# Shaping a minibinder for a NIPSNAP domain protein

The target is a NIPSNAP domain-containing protein from an Actinomycetes bacterium.

Target sequence: MAQVWEVWKCDAYEKTTDADARTRLKDFVKDLRVATGAEVKVMSGWYGEDSSFVILVQHGSFEDFGKSAAKIFSDKNWESQNAERQKNPKIQWKSGGTWVEEEI

Starting binder, 76 residues long: MSEKKAEKLFAELVHNFMLARLNGSPTYEEAVEETVRAAIKKGLSREEIKAMVKAILGGGISDEELDKIIDKVESQ

The two are predicted to dock like this:
């Protein structure tokens, strides 16, 4: 089965320093790893992208991607943490996409 | 619809739902309404919409809740 990647692009929220945004992203990624068990990487944009950060989430299959989503959307702790973050936003989420590895 | 087209639509709906939730969609129900609206625009039947939305949300929504939301969206 092909590996499936989620690609999330985001910036520091309005009037938020990059340091504060990184701190929030660290907490977000910790919660994401706990909720899904997925491998997660965070990258900073240096050139060629119009977003400051990219979050990569790796799944072993499309089925695993679907199970990960269902875990998040049915997790009351995730929802509570998300609601708390929205009281003082530090991250502006710009886009999300799904990429499937090609065997070329 | 083919399996590959269904998977692409599923991924689209997952990402749209998550993006709305992350950026402060006001309520869970409103985000589900937006997901249902997108699925209707793509031409899914009521049975297809319910199957796909339940797959996205896991056990977080009942058939009765989904039927009410679909009825609401279709009335707009």
């Amino acid at each position: 089965m092909a590996q499936v990647w989620e690609v999330w692009k985001c910036d520091a929220y309005e009037k938020t320093t990059d340091a504060d945004a990184r701190t929030r992203l660290k907490d977000f990624v910790k919660d994401l790893r706990v909720a899904t068990g997925a491998e997660v990487k965070v990258m900073s944009g240096w050139y060629g992208e119009d977003s400051s950060f990219v979050i990569l989430v790796q799944h072993g299959s499309f089925e695993d991607f679907g199970k990960s989503a269902a875990k998040i959307f049915s997790d009351k702790n995730w929802e509570s943490q998300n609601a708390e973050r929205q009281k003082n936003p530090k991250i502006q989420w710009k886009s999300g996409g799904t990429w499937v590895e090609e065997e070329i | 619809m083919s399996e590959k087209k269904a998977e692409k639509l599923f991924a689209e709906l997952v990402h749209n739902f998550m993006l709305a939730r992350l950026n402060g969609s006001p309520t869970y129900e409103e985000a589900v309404e937006e997901t249902v609206r997108a699925a209707i625009k793509k031409g899914l039947s009521r049975e297809e919409i319910k199957a796909m939305v339940k797959a996205i949300l896991g056990g977080g929504i009942s058939d009765e809740e989904l039927d009410k939301i679909i009825d609401k969206v279709e009335s707009q």

The target site has a helical side, including Phe62, Phe65, Ala69 and Phe73, and a strand side, including Trp8 and the stretch from Trp93 to Thr98. The binder's first helix lies across both, while its third helix reaches target Phe73.

Every structure and every effect on binding described here is a computational prediction, not something measured in an experiment. Each round mutates the best design so far and is compared with it, and only a variant with a better computed outcome is carried forward.

## Round 1: A11S, L57M, G59S

In the binder, Ala11 of the first helix touches target Phe65 and Thr98, Leu57 of the third touches target Phe73, and loop residue Gly59 has no stable contact. The variant ranks worse. Ser11 keeps only target Thr98, Met57 stays on Phe73, and Ser59 grazes target Ser74. The loss cannot be assigned to any one mutation.

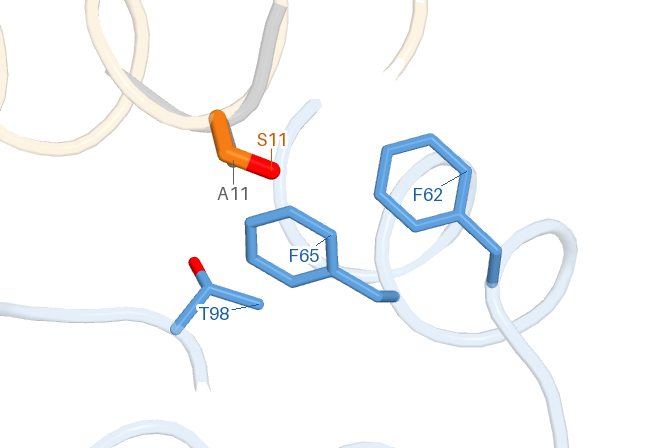
A11S beside target Phe62, Phe65 and Thr98, with the old side chain gray, the new one orange and target residues blue. Here and below, any dashes link polar atoms that lie close in one sampled model; some don't hold up in repeat predictions, and the text doesn't count them.

## Round 2: L19F, L57N

Binder Leu19 lies against target Trp8, Trp93, Lys94 and Ser95, and Leu57 against target Phe73. The calculation disfavors the pair. Phe19 loses target Ser95, Asn57 only brushes the target, and binder His15 loses its hydrogen bond to target Gly97. A rigid ring may displace the first helix, while polar asparagine is probably a poor partner for an aromatic surface.

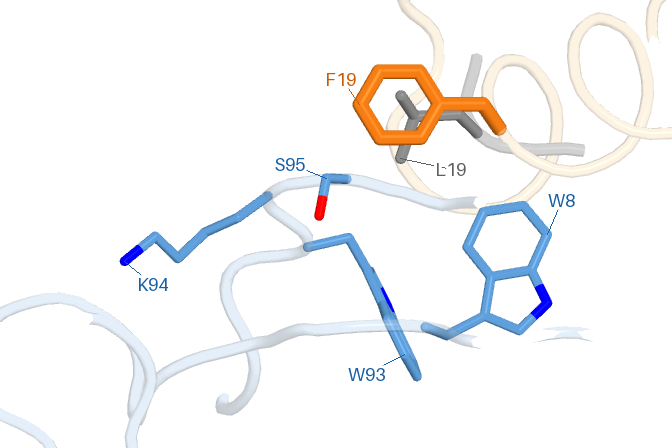
L19F with target Trp8, Trp93, Lys94 and Ser95.

## Round 3: I56M, L57M

Ile56 and Leu57, neighbors in the binder's third helix, both rest on target Phe73. The double mutant ranks better and becomes the best design so far. Both methionines keep that contact, and binder Met18 now reaches target Trp78. Flexible, unbranched side chains may settle around the ring more comfortably, though neither mutation is tested alone.

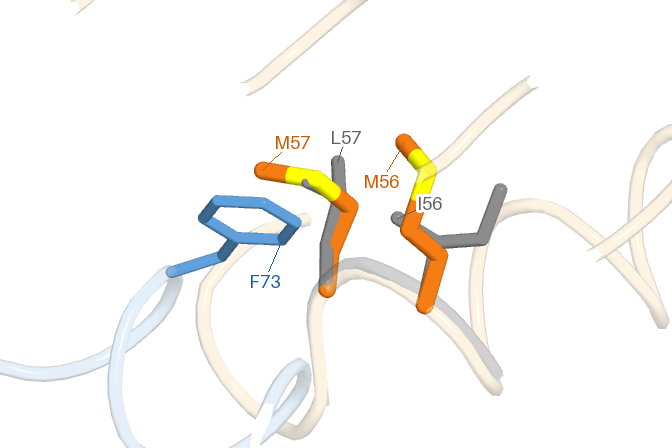
I56M and L57M with target Phe73.

## Round 4: F17W, M18L

In the first helix, binder Phe17 touches target Phe73, while Met18 spans target Trp8, Ile72, Phe73 and Trp78. These mutations are expected to hurt greatly. Trp17 remains on Phe73, but binder Met57 leaves it, and Leu18 misses target Ile72 and Trp78. Leucine may lack the necessary reach, and tryptophan may crowd its neighbors.

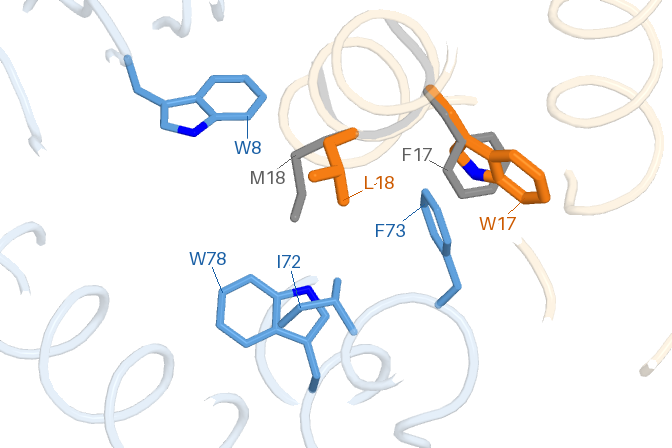
M18L and F17W with target Trp8, Ile72, Phe73 and Trp78.

## Round 5: E7L, L22Y, N23W

Binder Glu7 touches target Phe62, Leu22 sits among target Trp8, Phe28 and Trp93, and Asn23 hydrogen-bonds to the backbone of that Trp93. The result ranks far worse, and the binder cannot be placed reliably. Two large rings may overfill this end of the site, and the asparagine amide that made the bond is gone.

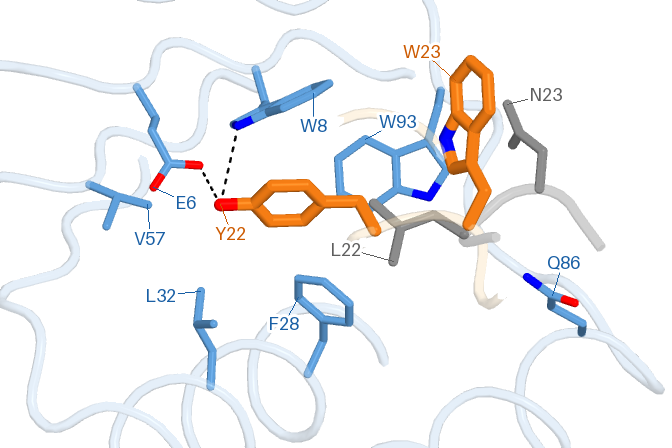
L22Y and N23W near target Trp8, Phe28, Gln86 and Trp93.

## Round 6: V14I, L22I

Binder Val14 meets target Phe65, Ala69 and Phe73, and Leu22 meets target Trp8, Phe28 and Trp93. The calculation strongly disfavors the changes and finds no dependable binding arrangement. Both mutations preserve hydrophobic character, so shape is the likely problem: one adds a carbon, and the other moves a branch toward the backbone.

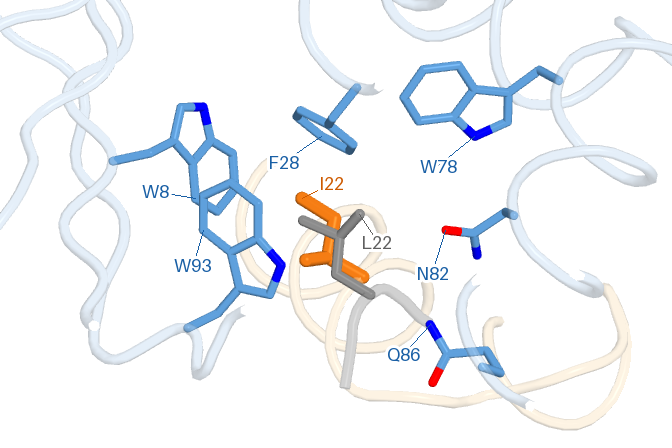
L22I near target Trp8, Phe28 and Trp93.

## Round 7: V14M, G59Q

Methionine replaces binder Val14, which faces target Phe65, Ala69 and Phe73, and glutamine replaces Gly59, which has no lasting partner. This design ranks much worse. Met14 keeps valine's partners and Gln59 gains none, but binder Phe10 loses target Phe62 and binder Met18 loses target Trp78. The longer side chain at position 14 may shift the helix.

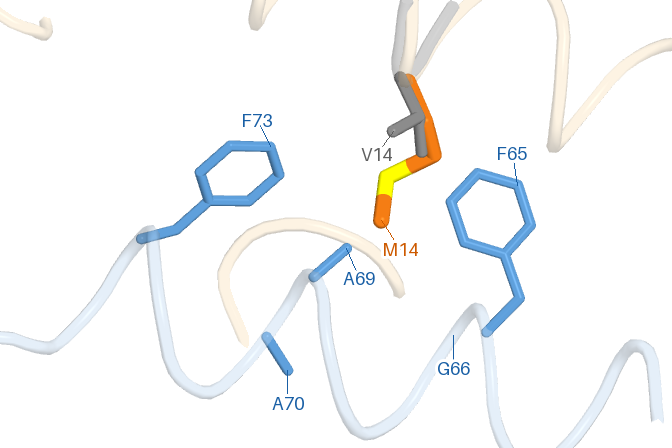
V14M near target Phe65, Ala69 and Phe73.

## Round 8: A11K, V14L, A55G

Binder Ala11 and Val14 share target Phe65, and Ala55 lightly touches target Gly66 and Ala70. A large loss in binding is predicted, with no trustworthy model of the complex. Lysine and leucine may be too bulky where the helices meet, and glycine may weaken the binder's third helix.

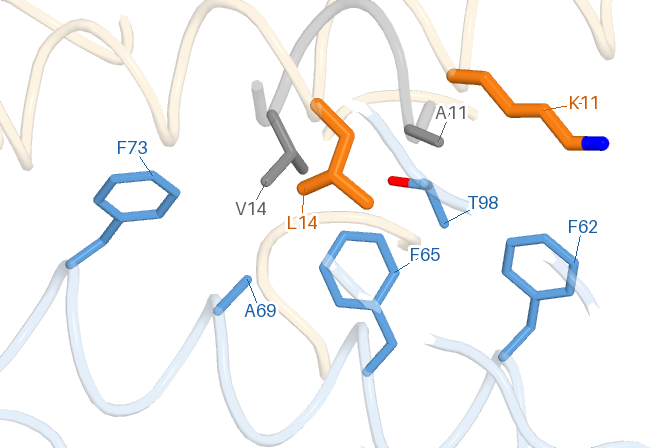
V14L and A11K near target Phe65, Ala69, Phe73 and Thr98.

## Round 9: F17A, T35A, G59S

Binder Phe17 leans on target Phe73, whereas Thr35, in the second helix, and Gly59 make no persistent contact. The set is strongly disfavored. Ala17 still touches Phe73 and binder Tyr28 joins it, but binder Val14 loses that ring and Met18 loses target Trp78. Removing a large side chain plausibly loosens this cluster, although the other mutations may contribute.

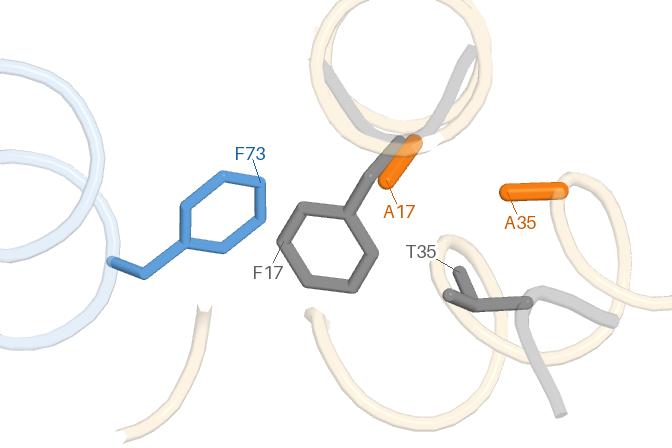
F17A and T35A, shown with target Phe73.

## Round 10: A11Y, L19A

Binder Ala11 faces target Phe65 and Thr98, while Leu19 covers the target strands around Trp8 and Trp93. The ranking falls sharply, and the binder's position becomes uncertain. Tyrosine may need more room than is available, while alanine would leave the tryptophans less covered.

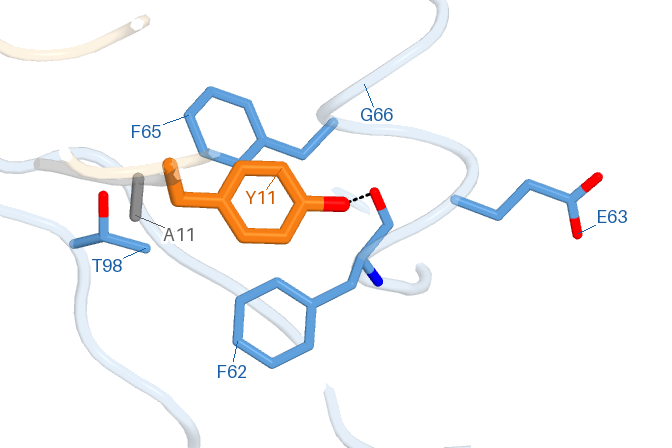
A11Y near target Phe62, Phe65 and Thr98.

## Round 11: V14P, G24P, M57Q

Binder Val14 and Met57 both contact target Phe73, and loop residue Gly24 skims target Gln86. The combination is expected to hurt badly, and no convincing complex emerges. Proline in mid-helix removes a backbone hydrogen bond, making V14P a reasonable suspect, but a stiffer loop or a polar residue at position 57 could also matter.

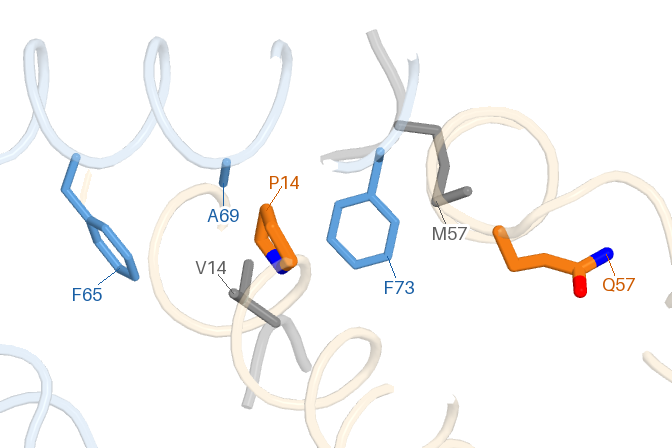
V14P and M57Q with target Phe65, Ala69 and Phe73.

## Round 12: E7Q, K42R, M56L

Binder Glu7 touches target Phe62, Met56 touches target Phe73, and Lys42 in the second helix has no regular partner. The variant ranks far worse. Gln7 and Leu56 retain the old contacts, and only the one between binder Met18 and target Trp78 disappears. The contacts do not explain so large a drop.

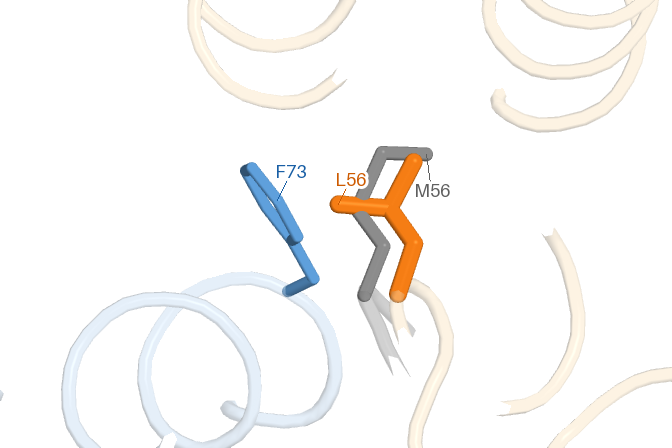
M56L with target Phe73.

## Round 13: E7F, V14Y, F17M

All three binder positions face the target's helical side: Glu7 at Phe62, Val14 at Phe65, Ala69 and Phe73, and Phe17 at Phe73. The calculation heavily disfavors this design. Phe7 spreads over more of the target, Tyr14 hydrogen-bonds to target Glu6, and Met17 keeps Phe73. However, binder Arg21 loses its bond to target Asn82, and binder Met57 leaves Phe73. The added contacts may come at the expense of overall fit.

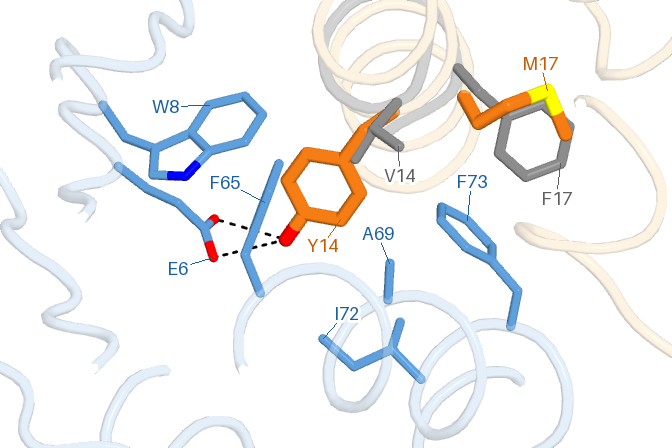
V14Y and F17M near target Glu6, Trp8, Phe65 and Phe73.

## Round 14: H15F, L22F

Binder His15 hydrogen-bonds to target Thr98 and the backbone of target Gly97, while Leu22 nestles against target Trp8, Phe28 and Trp93. Predicted binding is much poorer, with no reliable placement. Phenylalanine cannot make histidine's side-chain hydrogen bonds, and a ring at position 22 may fit less well than leucine.

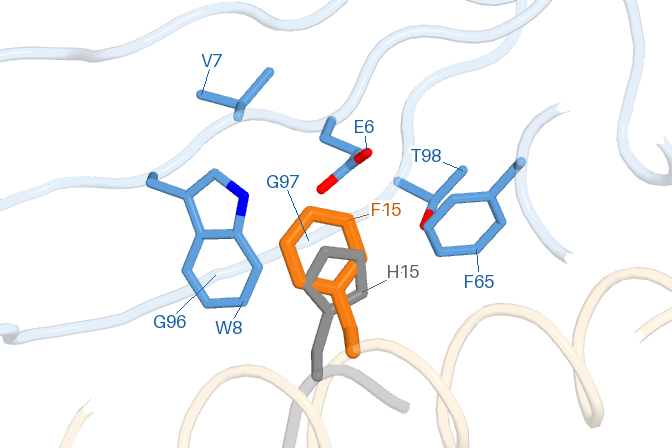
H15F near target Glu6, Trp8, Gly97 and Thr98.

## Round 15: E7Y, L19A, M56R

Binder Glu7 contacts target Phe62, Leu19 the target strands, and Met56 target Phe73. Together the mutations rank far worse and leave the binding geometry unresolved. Alanine again removes hydrophobic bulk from the strand side, and arginine may bring an unwelcome charge into the aromatic patch.

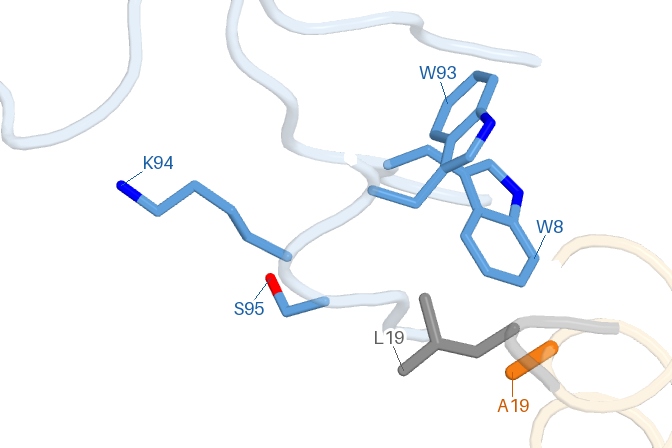
L19A with target Trp8, Trp93, Lys94 and Ser95.

## Round 16: M56I, M57A, G59T

Binder Met56 and Met57 lie on target Phe73, and nearby Gly59 has no stable contact. These changes are expected to hurt considerably. Ile56, the starting residue, holds the ring, but Ala57 scarcely reaches it and Thr59 only grazes target Ser74. Thinner coverage of Phe73 is a likely cause, perhaps along with lost loop flexibility.

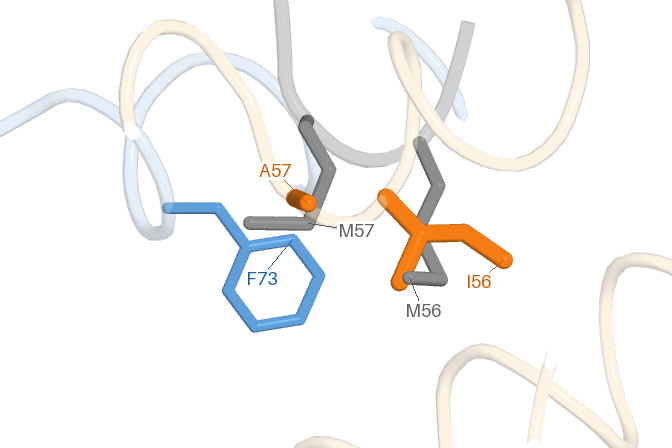
M56I and M57A with target Phe73.

## Round 17: A11S, E34N, I40K

Binder Ala11 touches target Phe65 and Thr98, while Glu34 and Ile40 in the second helix have no lasting target contact. The calculation favors this variant, which becomes the best design so far. Ser11 keeps only Thr98, and Asn34 and Lys40 gain no partners. Binder His15 adds a hydrogen bond to the backbone of target Thr98, and the backbones of binder Met56 and target Ala70 form another, although binder Met18 loses target Trp78.

A small repositioning may explain the gain, but no single mutation earns the credit. A11S and L57M have now each appeared in a favored design, which casts suspicion on G59S in round 1 without isolating it.

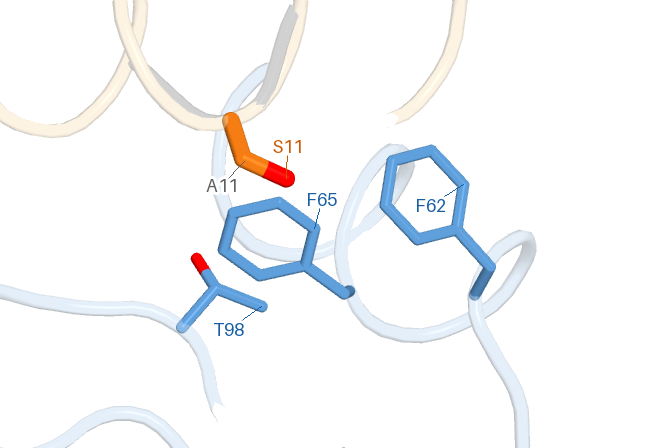
A11S with target Phe62, Phe65 and Thr98.

## Round 18: F17W, R21Y

Binder Phe17 rests on target Phe73, and the backbone of binder Arg21 hydrogen-bonds to target Asn82 and Gln86. The pair ranks far worse, and no credible bound structure is found. As in round 4, tryptophan may fit poorly beside Phe73, though the tyrosine could be equally responsible.

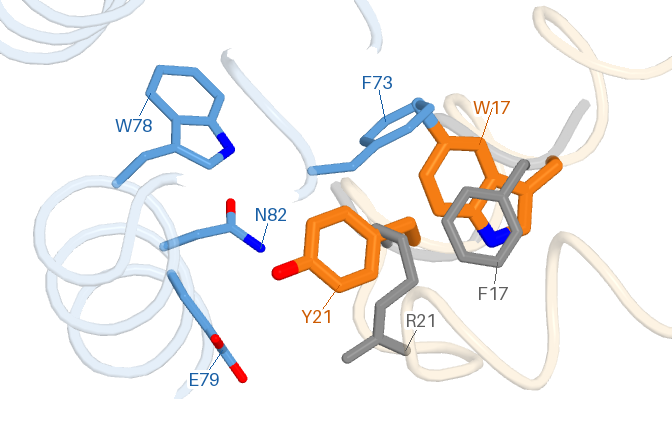
R21Y and F17W with target Phe73, Trp78, Glu79 and Asn82.

## The resulting design

The best design overall comes from round 17. It carries A11S, E34N, I40K, I56M and L57M, and ranks far better than the start.

Final sequence: MSEKKAEKLFSELVHNFMLARLNGSPTYEEAVENTVRAAKKKGLSREEIKAMVKAMMGGGISDEELDKIIDKVESQ

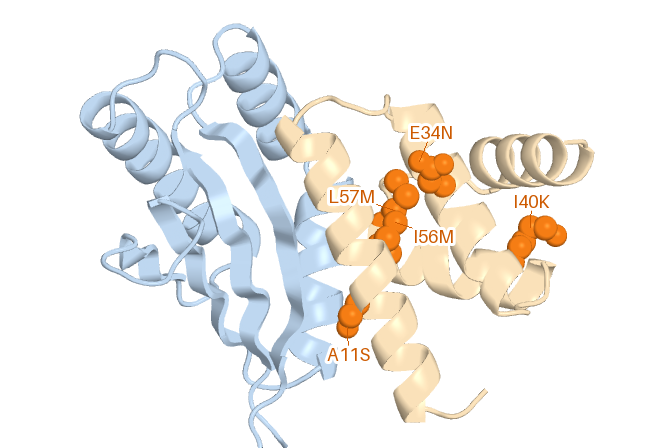
The final complex, with the target pale blue, the binder pale orange and side chains that differ from the start as orange spheres.

## What this target wants from a binder

The predictions favor a closely fitted hydrophobic face on the binder's first helix. Phe10 covers target Phe62 and Phe65, compact Val14 meets target Phe65 and Ala69, and flexible Met18 bridges target Trp8 and Phe73. Leucines at binder positions 19 and 22 suit target Trp8 and Trp93, and position 11 stays small. Around target Phe73, the preferred arrangement combines binder Phe17 with methionines at 56 and 57.

The favored designs also keep polar partners for the target's strand backbone: binder His15 for target Gly97 and Thr98, and binder Asn23 for target Trp93.

The calculation disfavors designs that put bulk at binder position 11, replace Val14, His15, Phe17, Leu19, Leu22 or Gly59, or make position 57 small or polar. Because mutations always come in groups, these preferences are inferences. Their common theme is that shape appears to matter more here than added hydrophobic bulk or extra contacts.